# Mutations in an antibody Fv modelled against DnaA

The binder covers a patch of helix and loop on DnaA, the chromosomal replication initiator protein from Pseudomonadota. The patch combines a highly charged loop with a helical surface of nonpolar and acidic side chains.

Target sequence: MAKSVVSIASEIDGFMKKETMTVWTLPWSQLYVVADRERIKEAFQNDLRSALKAQALEITYGTNAVTIHRDSIFQPREWKP

Starting antibody Fv: VH: QVQLQESGPGLVKPSETLSLTCTVSGFSMKEYELHWVRQAPGKGLEWLGVIYPLGTTYYNTPFTSRLTISVDTSKNQFSLKLSSVTAADTAVYYCARESDETLDHWGQGTLVTVSS VL: EIVLTQSPDFQSVTPKEKVTITCRASQSVEIYVHWYQQKPDQSPKLLIKHASKLMSGIPSRFSGSGSGTDFTLTINSLEAEDAATYYCQQDLTDLLTFGQGTKLEIK

Co-folded model of the target and the binder:
């Protein structure tokens, strides 16, 4: 059974709200579980990023871990030497 | 019941743009990757490209400058445009749905002939 | 680009005999090879995914094996309806390729 990226993004948003998380760092193994996929190819990663943006979430695919955060609640700080 | 059906003109003049539409039914386009594959007469299958539900595309390398795949979920359609065609682009064009990481549902195919 | 080379290109086969078709990849594709059957004037039909998983509704006389670069499709006791062209296909990445095809005819 294939989950749509829209459904996956909704599940992620719901989980983060339930756990009161504004930033969630997870191992890659957990992303495979949430996505219900054997493989997570580059095209899927890009499509999931688009679905998460509709939920005001940003995703970063790191080498060791994946980070998902609510971008709109962070205050950017200017660089000042 | 999953169905895909290709449509478009059967004859295209050299140097013009080949345009095809695949109309789908029995599933949500928001849930599945969709592909175009072609087959020149008497030849093998040639993969052209894929579009993901939110618009991410990948194209086979020889076609990156000429091929556009797009989706219109409100019409249950996705499309192929291939510019600057020659006789080498004469083929049967198939649309296909990817399920469980394989192309398990195919349209019937439509022949496009490129000729003066 | 990952090139898939099938062997043989063409084979004429007696009914009830065993048929073996090979597919060799130019680099490892792990288990991500799939086999399709295409009868004249028909769309391709998926037979086997991930080298060895037989799709629902496909007769058990079909089987697949292999990993890495070498893959095999076997038809254990050929039937007349199996006359068709067979293609292997890989999808290790988002860029898919097909083998050139193997045409089977019945003698």
């Amino acid at each position: 059974m294939a989950k749509s990226v829209v459904s996956i993004a909704s599940e992620i948003d719901g989980f983060m709200k339930k756990e009161t998380m504004t930033v969630w760092t997870l191992p890659w193994s957990q992303l495979y579980v949430v996505a219900d996929r054997e493989r997570i190819k580059e095209a899927f990663q890009n499509d999931l990023r688009s679905a998460l943006k509709a939920q005001a979430l940003e995703i970063t695919y790191g080498t060791n871990a994946v980070t998902i955060h609510r971008d709109s609640i962070f205050q950017p700080r200017e660089w000042k030497p | 019941q999953v169905q895909l059906q290709e449509s478009g003109p059967g004859l295209v003049k050299p140097s013009e743009t080949l345009s095809l539409t695949c109309t789908v039914s029995g599933f949500s386009m928001k849930e599945y990757e969709l592909h175009w594959v072609r087959q020149a007469p008497g030849k093998g299958l040639e993969w052209l490209g894929v579009i993901y539900p939110l618009g991410t595309t990948y194209y086979n390398t020889p076609f990156t400058s000429r091929l556009t795949i797009s989706v219109d979920t409100s019409k249950n359609q996705f499309s192929l445009k291939l510019s600057s065609v020659t006789a080498a682009d004469t083929a049967v064009y198939y649309c296909a749905r990817e399920s469980d990481e394989t192309l398990d549902h195919w349209g019937q195919g439509t022949l496009v002939t490129v000729s003066s | 680009e990952i090139v898939l080379t099938q062997s043989p290109d063409f084979q004429s086969v007696t009914p009830k005999e065993k048929v073996t078709i090979t597919c060799r990849a130019s680099q490892s594709v792990e288990i991500y090879v799939h086999w399709y059957q295409q009868k004249p004037d028909q769309s391709p039909k998926l037979l086997i995914k991930h080298a060895s998983k037989l799709m629902s509704g496909i007769p058990s006389r079909f089987s697949g094996s292999g990993s890495g670069t070498d893959f095999t499709l076997t038809i254990n006791s050929l039937e007349a309806e199996d006359a068709a062209t067979y293609y292997c296909q890989q999808d290790l990445t988002d860029l898919l390729t097909f083998g050139q095809g193997t045409k089977l005819e019945i003698k």

All structures and binding outcomes here are computed, not measured. Residues are numbered sequentially along each chain, without an antibody numbering scheme.

In the starting model, heavy-chain CDR-H2 lies against the helix bearing target A43, F44 and D47, while CDR-H3 and CDR-L3 meet the loop around target R39 and K41. Each variant is made from, and compared with, the best design so far, called the reference.

## Light-chain V29I

Light-chain V29, in CDR-L1, makes no lasting contact with the target. The V29I variant is predicted to bind about as tightly as the reference, which stays unchanged. Isoleucine also fails to engage the target, so its extra methylene probably matters little.

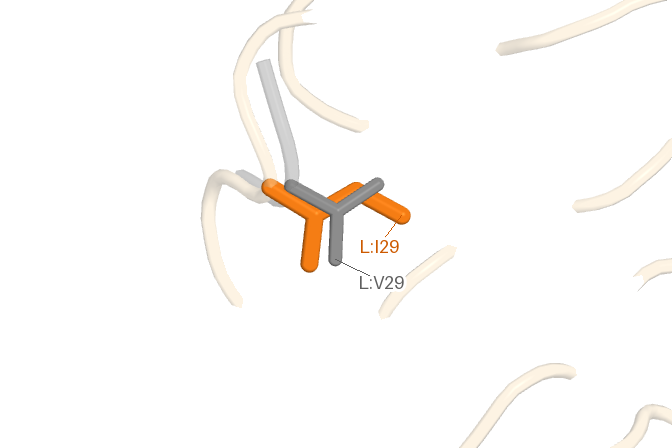
Light-chain V29I is shown with the old side chain gray and the new one orange; target residues, blue in close-ups, are too distant to appear. Here and below, any dashes link polar atoms that lie close in one sampled model; the description keeps to bonds found in a majority of the models.

## Heavy-chain Y52K + T56R

In CDR-H2, heavy-chain Y52 rests against target A43, F44 and D47. Heavy-chain T56 touches target A43 and hydrogen-bonds to D47 through both backbone and side chain. Modelling Y52K + T56R suggests far poorer binding. No reliable pose emerges, and this pair alone cannot show which mutation is responsible.

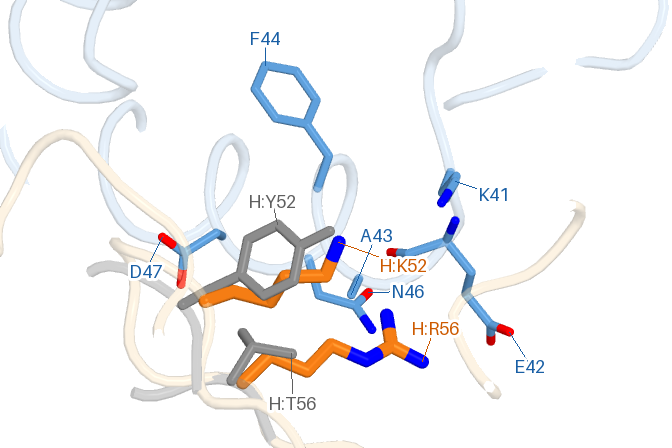
Heavy-chain Y52K + T56R is laid onto the earlier design's pose, beside target A43, F44 and D47.

## Heavy-chain Y52K

Here only the ring lying against target A43, F44 and D47 is replaced. Assessed for binding, Y52K is predicted to hold the target far less strongly than the reference. Its placement is uncertain, but this mutation suffices for a large loss. Lysine could in principle pair with target D47, yet charge apparently cannot replace a broad aromatic surface.

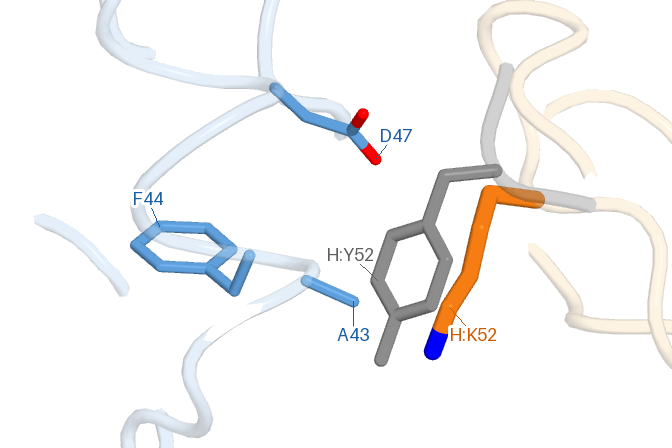
Heavy-chain Y52K is shown with target A43, F44 and D47.

## Heavy-chain E101L

Heavy-chain E101, in CDR-H3, lies against target R39 and forms a salt bridge with it. It also hydrogen-bonds to the backbone of target E38, close to that residue's negative charge. The E101L variant is predicted to bind less tightly than the reference. The model settles on no clear pose. Leucine removes the like-charge pairing, but losing the carboxylate's bonds probably costs more.

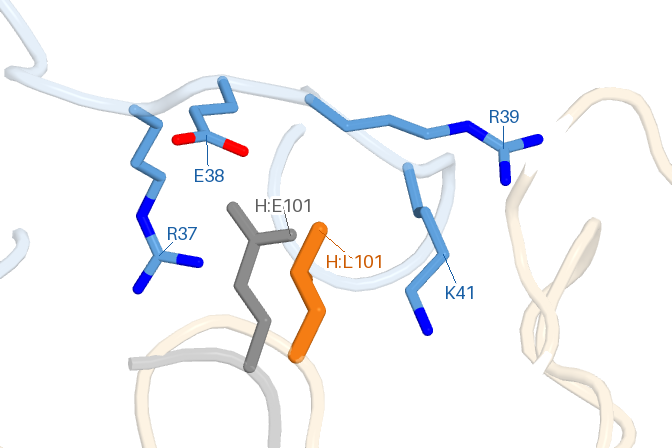
Heavy-chain E101L is shown with target R37, E38, R39 and K41.

## Heavy-chain T56D

Heavy-chain T56 contacts target A43 and offers its hydroxyl to target D47. Modelling T56D suggests poorer binding. The new contacts cannot be assigned reliably, but a likely cause is that a hydrogen-bond donor becomes a negative charge facing another carboxylate.

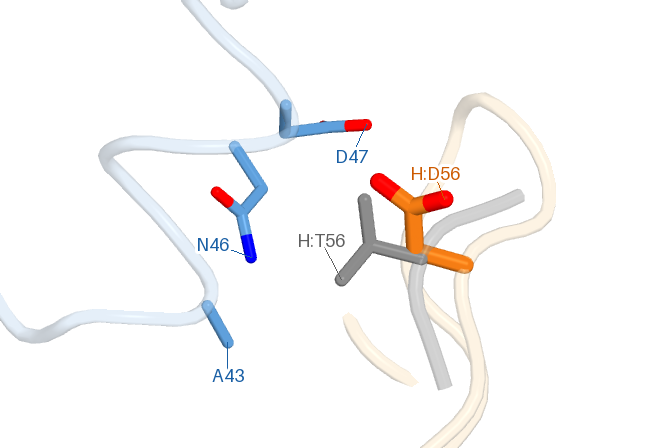
Heavy-chain T56D is shown with target A43, N46 and D47.

## Light-chain D94S

Light-chain D94, in CDR-L3, touches target K41 and A43 and hydrogen-bonds to the backbone of E42 and A43. In the binding prediction, D94S holds the target far less strongly than the reference, with no dependable pose. Backbone amides at the start of a helix are good partners for a carboxylate, and the shorter, neutral serine is probably a poor substitute.

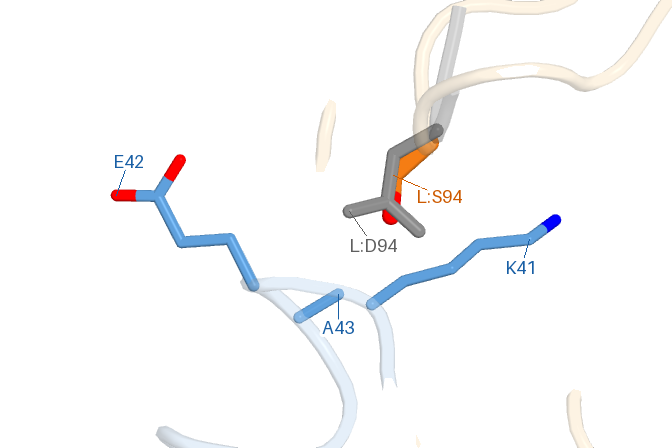
Light-chain D94S is shown with target K41, E42 and A43.

## Heavy-chain E101D

This mutation shortens the acid that reaches target R39 and the backbone of E38. The E101D variant is predicted to bind more tightly than the reference and takes its place.

Aspartate keeps the packing and salt bridge with target R39, while giving up both the hydrogen bond and the like-charge approach to E38. Elsewhere, heavy-chain T56 now touches target N46, and the backbone of light-chain L92 bonds to target R39. The gain may come from this small resettling of the interface.

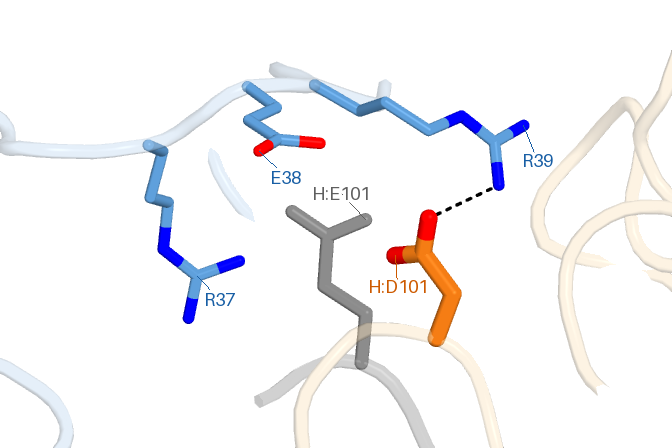
Heavy-chain E101D is shown with target R37, E38 and R39.

## Heavy-chain Y52N

In the new reference, heavy-chain Y52 still covers target A43, F44 and D47. Modelling Y52N suggests far poorer binding. The complex has no well-defined arrangement, plausibly because a small polar amide cannot fill the space left by the ring.

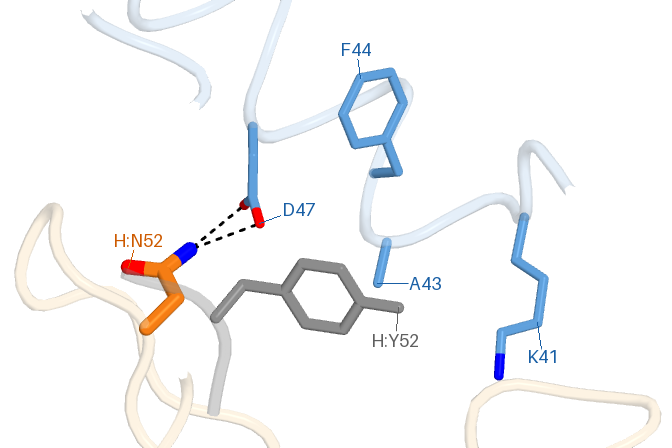
Heavy-chain Y52N is shown with target K41, A43, F44 and D47.

## Light-chain Y32F

Light-chain Y32, in CDR-L1, lies against target R39. Assessed for binding, Y32F is expected to hold the target about as strongly as the reference, and the variant is not adopted. Phenylalanine makes the same contact, which suggests that the hydroxyl contributes little.

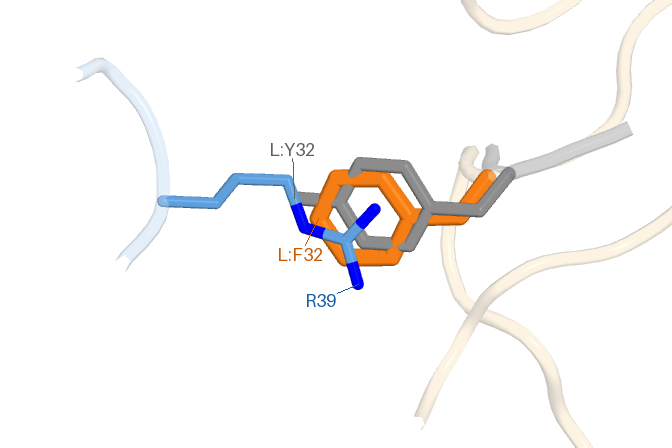
Light-chain Y32F is shown with target R39.

## Heavy-chain Y58F

Heavy-chain Y58, in CDR-H2, hydrogen-bonds to target E42 and touches both E42 and A43. The Y58F variant is predicted to bind about as tightly as the reference, so tyrosine stays. Phenylalanine keeps no persistent target contact, implying that these interactions add little overall.

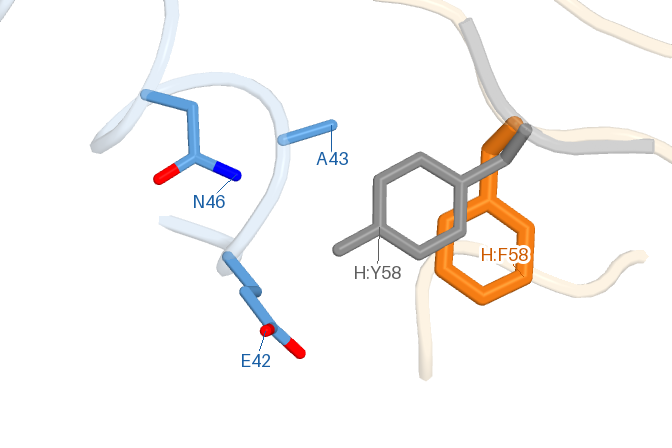
Heavy-chain Y58F is shown with target E42, A43 and N46.

## Heavy-chain Y52D

An acid now replaces the ring that meets target A43, F44 and D47. Modelling Y52D suggests far poorer binding.

Aspartate loses that packing and sits near the like charge of target D47. Heavy-chain E33 loses its salt bridge to target R37, and heavy-chain L54 its backbone bond to target D47. New hydrogen bonds from heavy-chain Y58 evidently do not compensate. Repulsion may contribute, but since lysine and asparagine also fare badly, the missing ring is the likelier common cause.

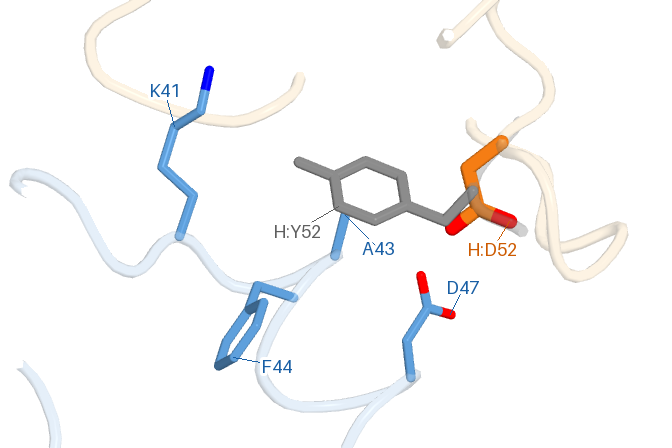
Heavy-chain Y52D is shown with target K41, A43, F44 and D47.

## Heavy-chain G55D + light-chain Y32F

Heavy-chain G55, in CDR-H2, only grazes target D47, while light-chain Y32 rests on target R39. In the binding prediction, G55D + Y32F holds the target more strongly than the reference, and both mutations are carried forward.

Each new residue contacts the target much as the old one does. Light-chain D94 loses its packing against target K41 and lies near the charge of E42. Because Y32F alone is neutral on the same reference, G55D probably supplies the gain, by itself or together with Y32F. The contacts do not explain how.

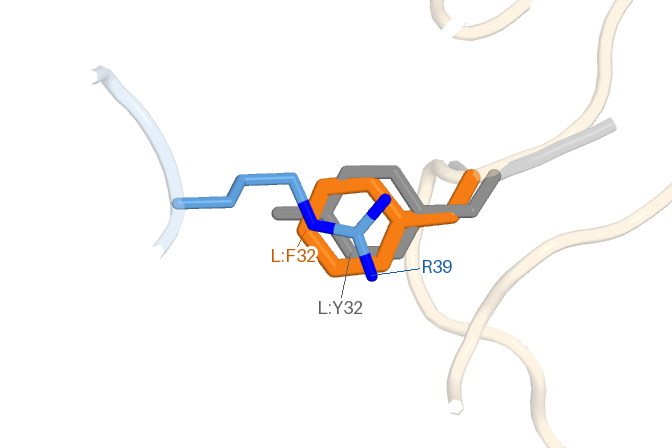
Light-chain Y32F is shown beside target R39.

## Heavy-chain D101W + light-chain H50E

In this reference, heavy-chain D101 touches target R39 and lies near the charge of E38. Light-chain H50, in CDR-L2, just brushes the same two residues. The D101W + H50E variant is predicted to bind less tightly than the reference.

Tryptophan lies across target E38 and R39, and the new glutamate brings its charge close to E38. The salt bridge from heavy-chain E33 to target R37 disappears, as does the bond from light-chain L92 to target R39. Either the bulky ring or the relocated acid could be responsible.

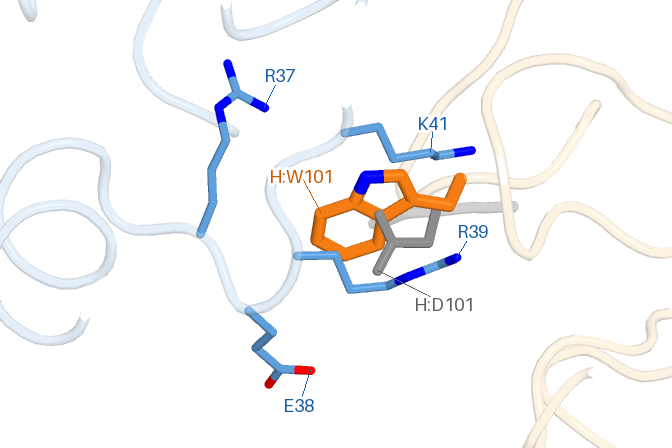
Heavy-chain D101W is shown with target R37, E38, R39 and K41.

## Light-chain F32L + D91A

Light-chain F32 contacts target R39. Light-chain D91, in CDR-L3, forms salt bridges with target R39 and K41 and bonds to R39 through its backbone. Modelling F32L + D91A suggests far poorer binding.

Leucine still touches target R39 and alanine keeps the backbone bond, but both salt bridges vanish. A new bridge from heavy-chain E98 to target K41 does not rescue the variant. The lost charge is a plausible cause, although neither mutation is tested alone.

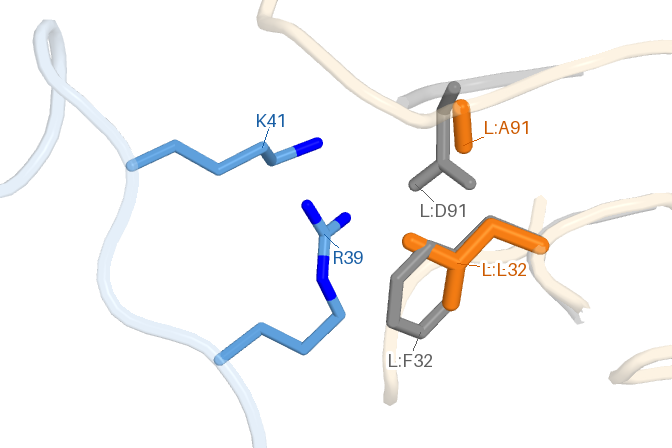
Light-chain F32L + D91A is shown with target R39 and K41.

## Light-chain D94E

Light-chain D94 bonds to the backbone of target E42 and A43, touching A43 and lying near the charge of E42. Assessed for binding, D94E is predicted to hold the target far less strongly than the reference.

Glutamate keeps those bonds and touches more of the target, and light-chain K49 gains a salt bridge to target E38. However, heavy-chain Y52 loses target F44 and D47, and heavy-chain L54 loses target S50. The longer side chain seems to preserve its own bonds by shifting CDR-H2 away from the helix.

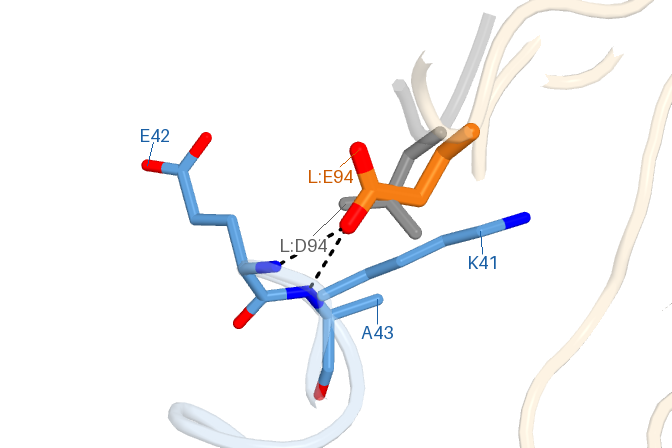
Light-chain D94E is shown with target K41, E42 and A43.

## Heavy-chain Y52I + light-chain D91W

Heavy-chain Y52 covers target A43, F44 and D47, while light-chain D91 pairs with target R39 and K41. The Y52I + D91W variant is predicted to bind far less tightly than the reference. No trustworthy pose results. Removing both ring and charge probably disturbs the helix and loop contacts together, but the two effects cannot be separated.

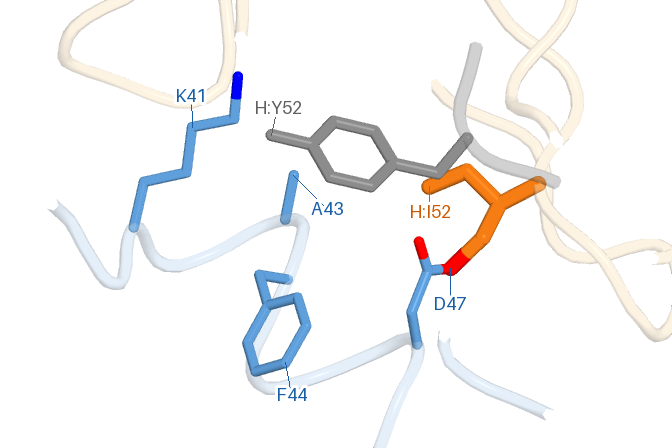
Heavy-chain Y52I is shown with target K41, A43, F44 and D47.

## Heavy-chain D101E

Heavy-chain D101, which touches target R39 near the charge of E38, returns to its starting identity. Modelling D101E suggests better binding, and this variant becomes the reference.

Glutamate lies along target R37, E38 and R39, bonds to the backbone of the latter two, and forms a salt bridge with R39. Heavy-chain P53 now meets target V5, heavy-chain D100 bonds to the backbone of target A2, and light-chain F32 reaches target E38. Heavy-chain Y58 releases target E42. Since the opposite exchange is favored earlier, the preferred length of this acid appears to depend on its background, which now includes heavy-chain G55D + light-chain Y32F.

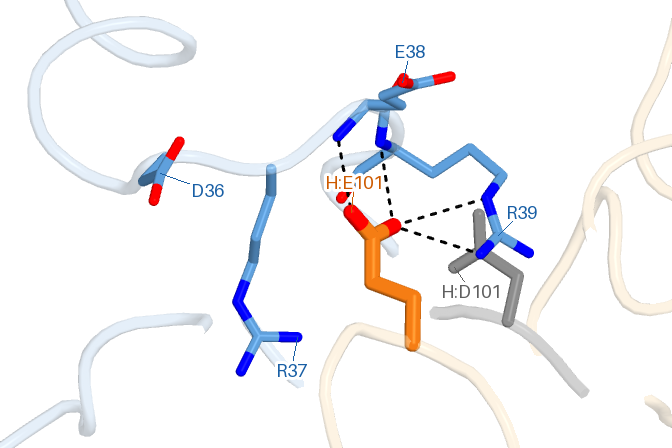
Heavy-chain D101E is shown with target D36, R37, E38 and R39.

## Heavy-chain P53M

Heavy-chain P53, in CDR-H2, sits against target V5. In the binding prediction, P53M holds the target far less strongly than the reference, so proline stays. The pose is too uncertain to interpret. Proline may shape the loop that presents heavy-chain Y52 and L54, or methionine may simply be too long.

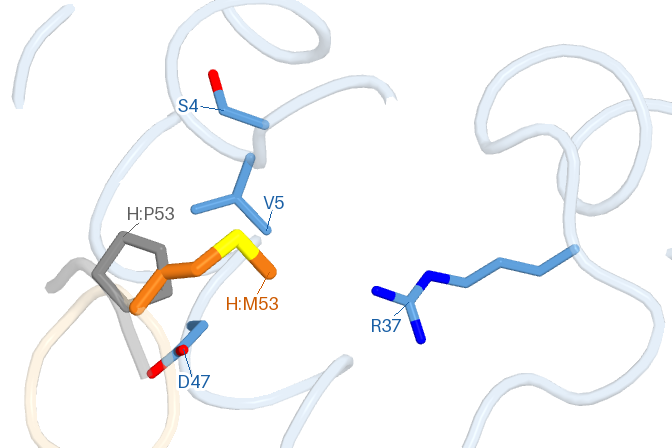
Heavy-chain P53M is shown with target S4, V5, R37 and D47.

## The final design and what the target wants

The best design of the series: VH: QVQLQESGPGLVKPSETLSLTCTVSGFSMKEYELHWVRQAPGKGLEWLGVIYPLDTTYYNTPFTSRLTISVDTSKNQFSLKLSSVTAADTAVYYCARESDETLDHWGQGTLVTVSS VL: EIVLTQSPDFQSVTPKEKVTITCRASQSVEIFVHWYQQKPDQSPKLLIKHASKLMSGIPSRFSGSGSGTDFTLTINSLEAEDAATYYCQQDLTDLLTFGQGTKLEIK

It differs from the start by heavy-chain G55D + light-chain Y32F, because the two accepted mutations at heavy-chain position 101 cancel. Its predicted binding is far better than that of the start, and its interface is modelled with confidence.

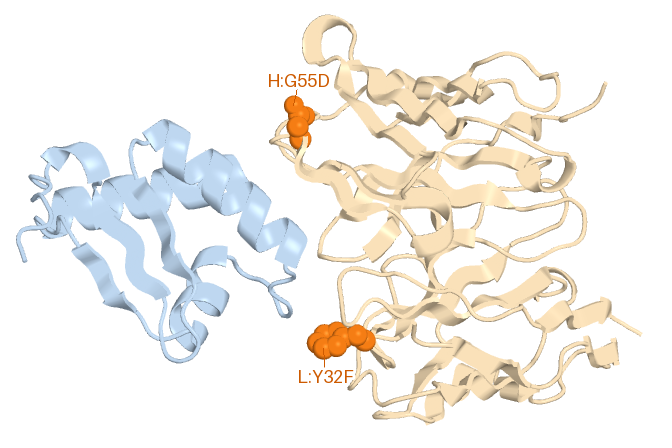
The final complex is shown with the target pale blue, the binder pale orange, and the side chains that differ from the start as orange spheres.

On the helical surface, the predictions favor tyrosine at heavy-chain 52 against target A43, F44 and D47, proline at heavy-chain 53 against target V5, and threonine at heavy-chain 56 to hydrogen-bond with target D47. Aspartate at heavy-chain 55 is favored alongside light-chain F32, for reasons the contacts leave open. Tyrosine and phenylalanine serve about equally at heavy-chain 58 and light-chain 32.

Along the charged loop, the predictions favor well-placed acids. Heavy-chain 101 needs a carboxylate for target R39, with glutamate preferred in the final background. Light-chain 94 needs aspartate to meet the backbone of target E42 and A43. Light-chain D91 also appears worth keeping, although the evidence comes only from paired mutations.

The predictions argue against removing the ring at heavy-chain 52, putting methionine at heavy-chain 53 or aspartate at heavy-chain 56, and trading the loop-facing acids for nonpolar side chains. They also disfavor both serine and glutamate at light-chain 94, where length appears to matter as well as charge.